Mutating a minibinder against a LEA-2 domain protein

The target is Late embryogenesis abundant protein LEA-2 subgroup domain-containing protein.

Target sequence: MRRALLAGGLMAVTGLGGLSGCATMPATAARPVQPPKVELQRVEIAHYWPFYLDTKERRGSPLDLAFVFGLENPNDTTVTLEELRFTVAFEPGFEVNTVSVYERMSIPPRTTNQLRVHAAFDAYTTLLSLLVTGGFRLQEAGLKAPDQVKAWWEKVSDFGFEIAVTNGMATFRTDRGDSLAQFQGTFPKK

Starting binder sequence: DSSSFFFDDDFSDLLEQVFEQMKRSMRKYMREKKGSGGGDDDETFDKKFRKYKSMFSDFLRELLGN

Every structure and every effect on binding described here is predicted by computation, not measured.

1. The first mutant changes the binder's methionine 26 to glycine, tyrosine 29 to phenylalanine and aspartate 46 to glutamate. In the starting design, our baseline, Met26 lies against target Phe136, Tyr29 rests on target Phe136 and Arg137, and Asp46 has no consistent partner. The mutant ranks far lower and is discarded. The calculation finds no reliable bound arrangement, so new contacts cannot be read. Glycine removes a nonpolar side chain and tends to destabilize helices, which makes it a plausible cause, but the mutations are not separated here.

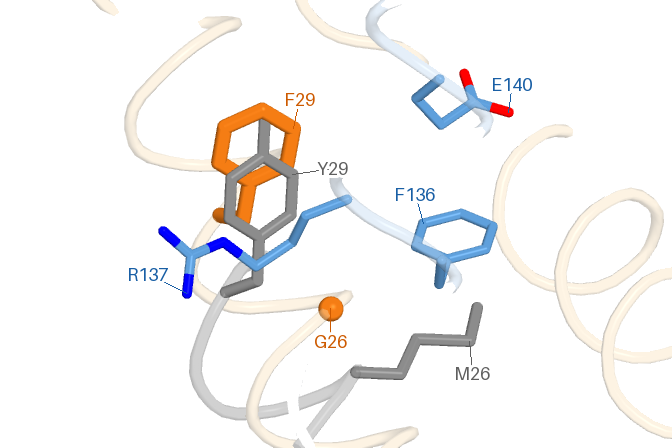
Binder mutations tyrosine 29 to phenylalanine and methionine 26 to glycine beside target Phe136, Arg137 and Glu140, with old side chains in gray, new ones in orange and target residues in blue. Only one of the repeated predictions is pictured each time, with dashes for its possible hydrogen bonds; the discussion ignores those that don't recur across predictions.

2. Glutamine 21, which touches target Val132 from the binder's second helix, is changed to glutamate. Predicted binding is essentially unchanged, and the baseline stays. Glu21 keeps the contact with Val132 while bringing a negative charge near the target's Glu95. Any repulsion between them appears too small to matter.

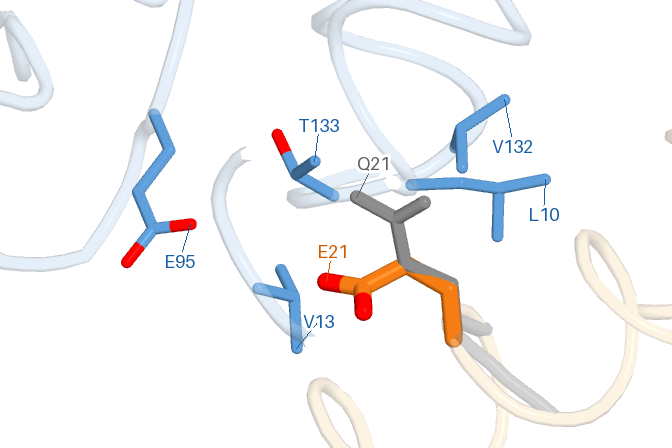
Glutamine 21 to glutamate, with the old binder overlaid on the new pose, near target Glu95, Val132 and Thr133.

3. Three mutations come together in the second helix: methionine 22 to isoleucine, lysine 28 to arginine and methionine 30 to tyrosine. On the target, Met22 contacts Val132, Lys28 forms a salt bridge with Glu95, and Met30 only grazes Phe136. This mutant is predicted to bind more tightly and becomes the baseline. Ile22 and Arg28 preserve their predecessors' interactions, while Tyr30 settles against target Phe136 and Glu140 and hydrogen bonds to the latter. Elsewhere, binder Lys48 leaves Phe136, Lys51 loosens from target Gln139, and Tyr52 loses its hydrogen bond to the Val132 backbone. Tyrosine suits this spot, offering a ring to the aromatic neighbor and a hydroxyl to the acidic one, although the gain can only be credited to the three mutations together.

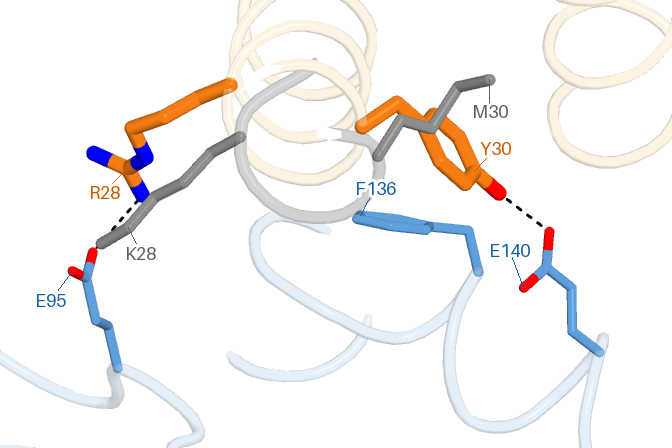
Methionine 30 to tyrosine and lysine 28 to arginine, with target Glu95, Phe136 and Glu140.

4. This mutant combines glutamine 21 to histidine, tyrosine 29 to phenylalanine, phenylalanine 56 to methionine and leucine 64 to glutamate. Their target partners are Val132 for Gln21, Phe136 and Arg137 for Tyr29, and Leu131 for Phe56, while Leu64 just brushes Arg58. The calculation strongly disfavors the combination, and it is dropped. No dependable complex emerges. Swapping the rigid ring of Phe56 for a flexible chain may weaken the nonpolar packing. The loss of the Tyr29 hydroxyl, shared with mutant 1, is another suspect, but neither change is tested alone.

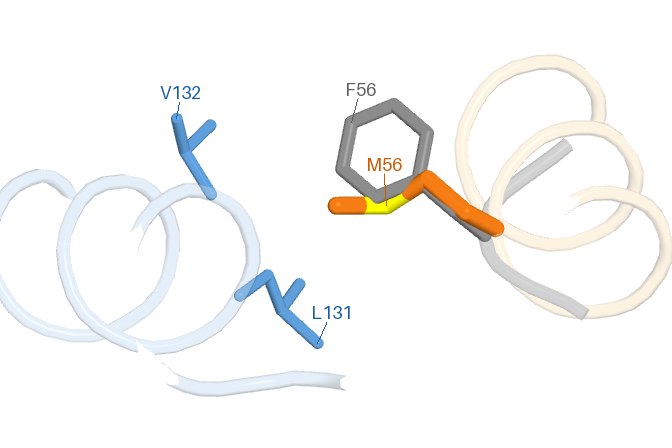
Phenylalanine 56 to methionine, next to target Leu131 and Val132.

5. Serine 25, a small residue of the second helix that sits against target Thr133, becomes histidine. The predicted effect is positive, and His25 is carried forward. It contacts the same Thr133, so no new partner explains the gain. Probably the larger, polar ring covers this part of the target more fully than serine can.

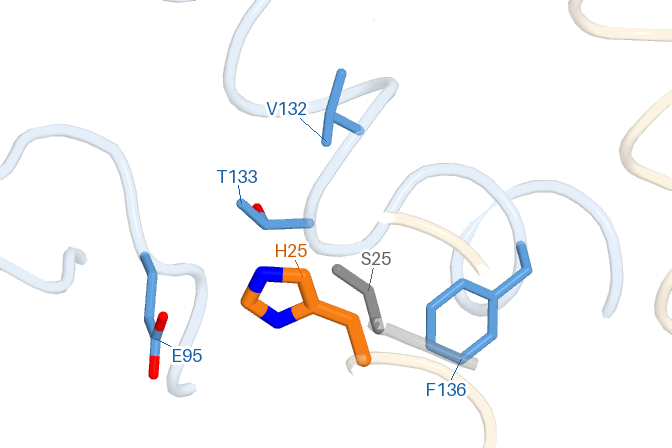
Serine 25 to histidine, among target Glu95, Val132, Thr133 and Phe136.

6. In the binder's third helix, phenylalanine 59 lies against target Leu131 and is replaced by glutamate. The mutation is predicted to impair binding and is not kept. Glu59 holds no lasting contact with the target, and the surrounding interface shifts. Binder Tyr52 moves its hydrogen bond from the backbone of target Leu131 to that of Phe136. Binder Phe56 loses target Val132 as His25 gains it, and Leu63 trades its packing on target Tyr124 for a backbone hydrogen bond. The likely problem is that a carboxylate prefers water and cannot replace an aromatic ring against a leucine.

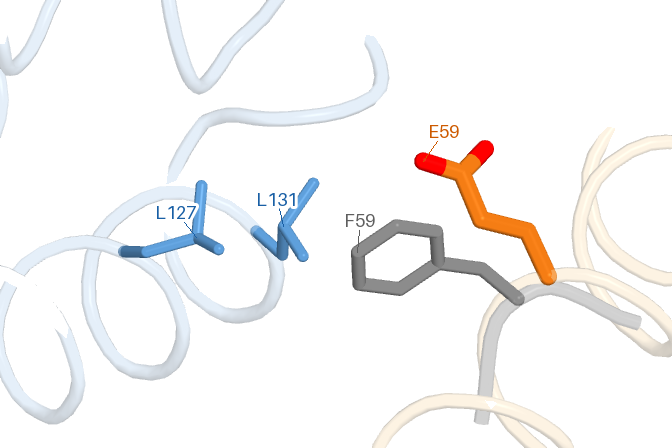
Phenylalanine 59 to glutamate, beside target Leu127 and Leu131.

7. The mutations here are aspartate 10 to glutamate, leucine 14 to tyrosine, tyrosine 30 to methionine and tyrosine 52 to methionine. Asp10 has no regular target contact, and Leu14 scarcely reaches target Arg3. Tyr30 engages target Phe136 and Glu140, while Tyr52 lies over target Gly135 and Phe136 and hydrogen bonds to the Leu131 backbone. Predicted binding is much weaker, so the baseline stands. The mutant cannot be placed on the target with confidence. Methionine offers neither a ring nor a hydroxyl, and removing both tyrosines from around Phe136 is the most plausible explanation.

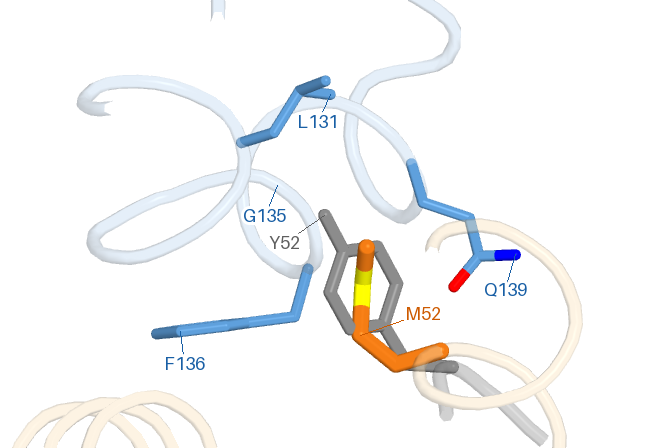
Tyrosine 52 to methionine, with target Leu131, Gly135, Phe136 and Gln139.

8. Next come methionine 26 to valine, methionine 55 to serine, leucine 63 to phenylalanine and leucine 64 to tryptophan. On the target side, Met26 meets Phe136, Met55 meets Gln139 and Leu63 meets Tyr124, with Leu64 at the fringe near Arg58. This set ranks far below the baseline and is set aside. Its binding mode is too uncertain to interpret. Short, branched valine may fail to reach Phe136 as methionine does, though any of the other mutations could contribute.

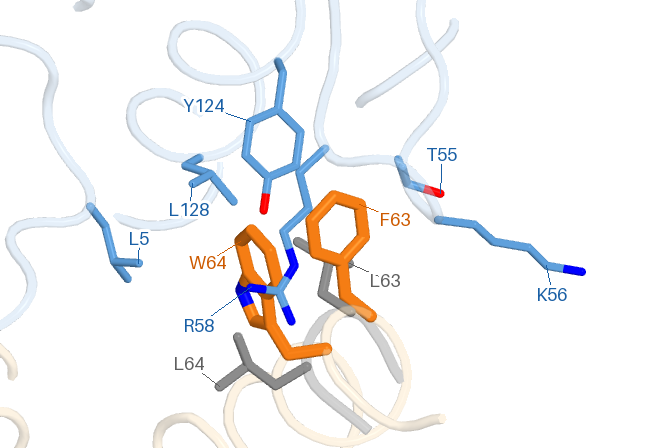
Leucine 63 to phenylalanine and leucine 64 to tryptophan, overlaid on the baseline pose near target Thr55, Arg58, Tyr124 and Leu128.

9. Glycine 65, in the binder's terminal loop and without a stable target contact, is changed to alanine. The calculation is indifferent, and the glycine stays. Ala65 does not engage the target either, so its methyl group presumably has nothing to add to the interface.

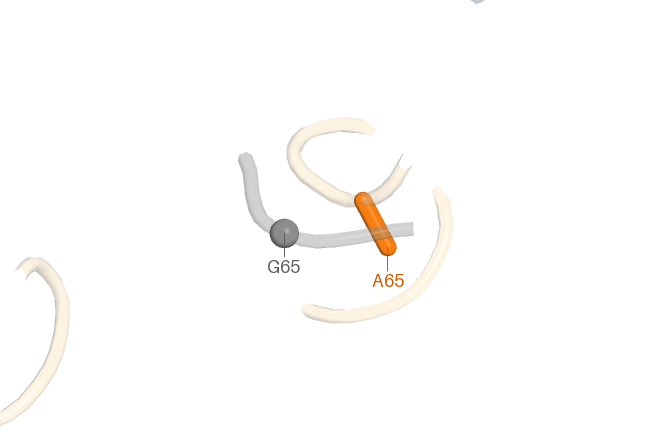
Glycine 65 to alanine, with no target residue near enough to draw.

10. Methionine 26, the binder residue resting on target Phe136, is mutated to tyrosine. The predicted effect is strongly negative, and Met26 is retained. With no trustworthy pose, the reason has to be inferred, but this time a single mutation is responsible. A bulky, rigid ring may not fit the space that methionine bends into. Together with the glycine and valine mutants, this suggests that the position needs a nonpolar side chain of a particular length and flexibility.

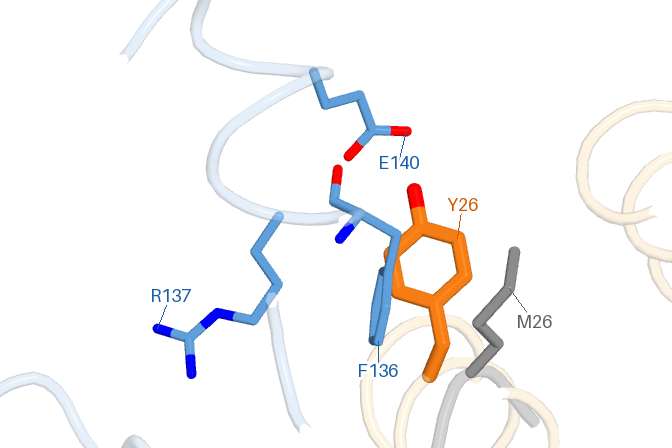
Methionine 26 to tyrosine, overlaid on the baseline pose beside target Phe136, Arg137 and Glu140.

11. This mutant carries phenylalanine 5 to leucine, lysine 51 to glutamate and serine 54 to proline. Neither Phe5, in the first helix, nor Ser54, in the third, contacts the target consistently, and Lys51 only skims target Gln139. The mutant is heavily disfavored by the calculation and goes no further. No credible complex is found, and the old contacts do little to explain why. Proline lacks the backbone hydrogen a helix needs, so Pro54 may distort the helix that presents the binder's Tyr52, Phe56 and Phe59.

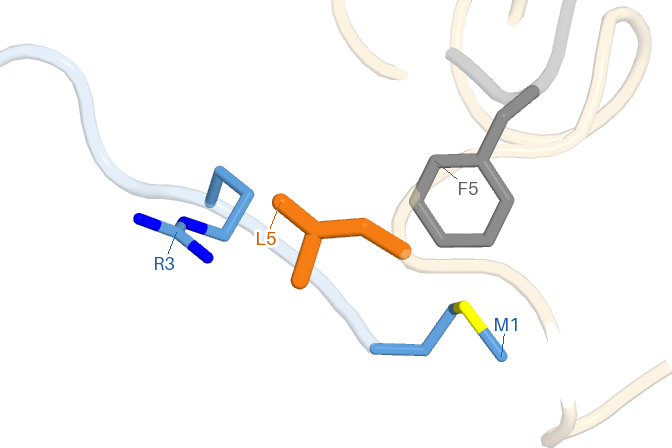
Phenylalanine 5 to leucine, overlaid on the baseline pose near target Met1 and Arg3.

12. Four mutations are made: aspartate 13 to alanine, methionine 26 to glycine, aspartate 46 to glutamate and methionine 55 to valine. The aspartates have no persistent target partners, whereas Met26 contacts target Phe136 and Met55 contacts target Gln139. The result is predicted to bind far more weakly, leaving the baseline in place. Gly26 and Val55 hardly touch those partners, and Ala13 and Glu46 remain unengaged. Binder Tyr30 loses its packing and hydrogen bond with target Glu140, which instead meets Tyr29 and forms a salt bridge with Lys33, while binder Phe45 reaches Phe136. This looks like rearrangement around the gap left by Met26, with the new contacts failing to compensate.

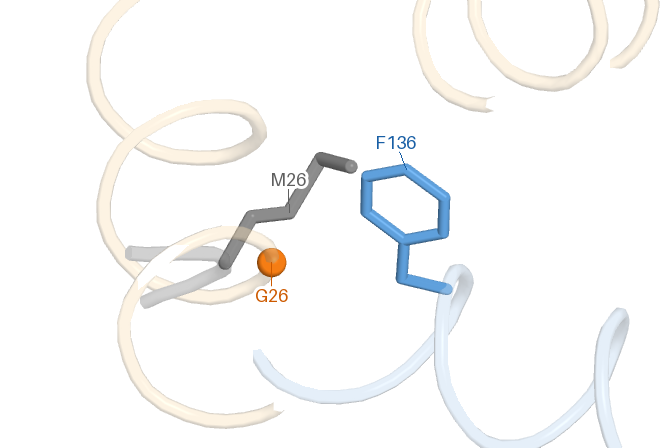
Methionine 26 to glycine, next to target Phe136.

13. Aspartate 10 to proline is paired with leucine 63 to phenylalanine and leucine 64 to glutamate. Asp10 has no fixed target partner, Leu63 touches target Tyr124, and Leu64 lies just within reach of target Arg58. The mutant ranks about level with the baseline and is not adopted. Phe63 spreads across target Thr55, Tyr124 and Leu128, Glu64 only brushes Arg58, and Pro10 stays unengaged. Broader contact thus does not guarantee a predicted gain. The result also makes Glu64 and Phe63 less likely culprits in mutants 4 and 8, respectively.

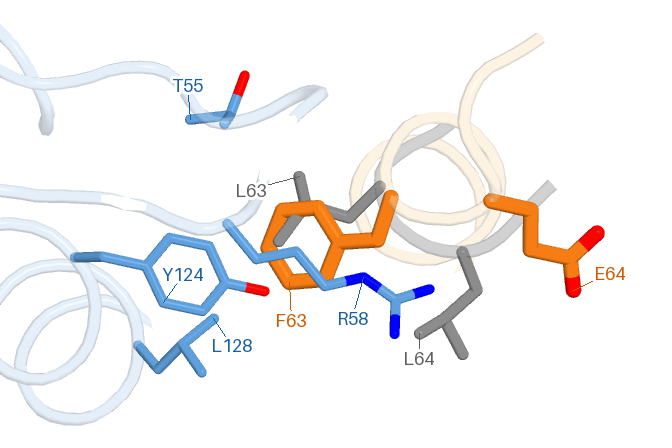
Leucine 63 to phenylalanine and leucine 64 to glutamate, with target Thr55, Arg58, Tyr124 and Leu128.

14. Valine 18, which in the current baseline makes only glancing contact with target Val132, becomes isoleucine. The predicted effect is neutral, so valine remains. Ile18 touches Val132 just as lightly, suggesting that an extra carbon is not enough to create useful packing here.

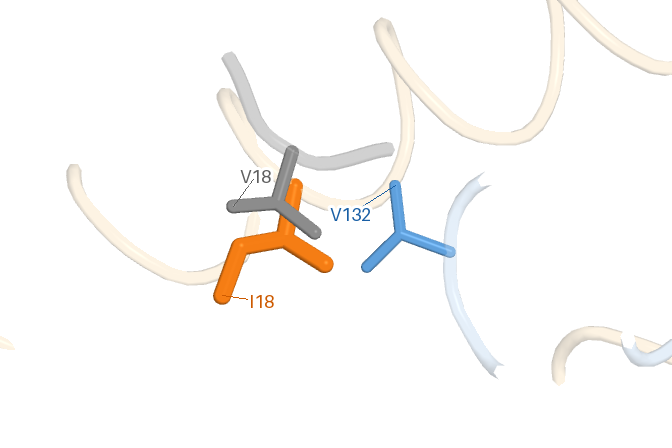
Valine 18 to isoleucine, beside target Val132.

15. This mutant changes aspartate 1 to serine, lysine 47 to arginine, lysine 51 to glutamate and methionine 55 to valine. Asp1 and Lys47 have no consistent target contacts, Lys51 grazes target Gln139, and Met55 rests against it. The combination is predicted to improve binding and becomes the baseline. Ser1 and Arg47 do not engage the target, and Glu51 and Val55 make only slight contact with Gln139, but binder Phe59 now also reaches target Leu127. The mutated residues' own contacts do not explain the gain; a subtle reseating of the third helix might. Since Glu51 and Val55 are accepted here, their companions are the likelier causes of the losses in mutants 11 and 12.

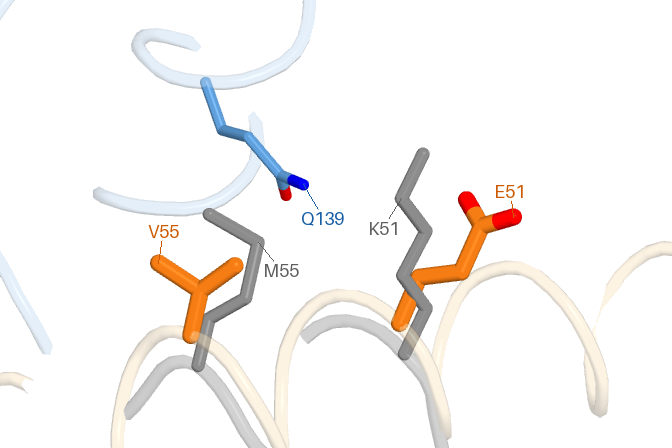
Methionine 55 to valine and lysine 51 to glutamate, near target Gln139.

The best design is mutant 15, which also carries the mutations of mutants 3 and 5. It ranks far higher than the starting binder, and its interface is predicted with confidence.

Final binder sequence: SSSSFFFDDDFSDLLEQVFEQIKRHMRRYYREKKGSGGGDDDETFDRKFREYKSVFSDFLRELLGN

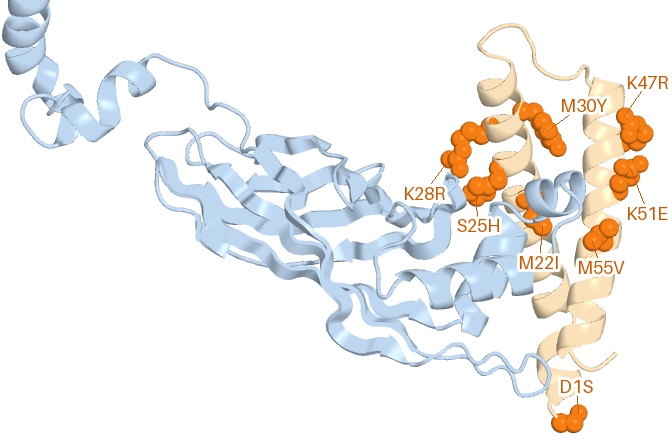
The whole final complex, with the target in pale blue, the binder in pale orange and the side chains that differ from the start as orange spheres.

For this target, the predictions favor two binder helices covering the largely nonpolar helical surface from target Tyr124 to Glu140. Target Phe136 is best surrounded by a flexible methionine at binder position 26 and tyrosines at 29, 30 and 52. The tyrosines at 30 and 52 also supply hydrogen bonds, to target Glu140 and the Leu131 backbone, though the tyrosines are only ever tested in combination. Target Leu127, Leu131 and Val132 suit nonpolar partners: isoleucine at binder position 22 and phenylalanines at 56 and 59. Either leucine or phenylalanine at 63 can cover target Tyr124. Along the polar edge, histidine at 25 is favored over serine against target Thr133, and the binder's positive Arg28 and Lys48 pair with target Glu95 and Glu140.

The predictions argue against replacing the binder's Met26 with a smaller or an aromatic residue, placing a negative charge at 59 and, less certainly, stripping the interface tyrosines or putting proline in the middle of the third helix. The substitutions tried alone at 18, 21 and 65 make little predicted difference.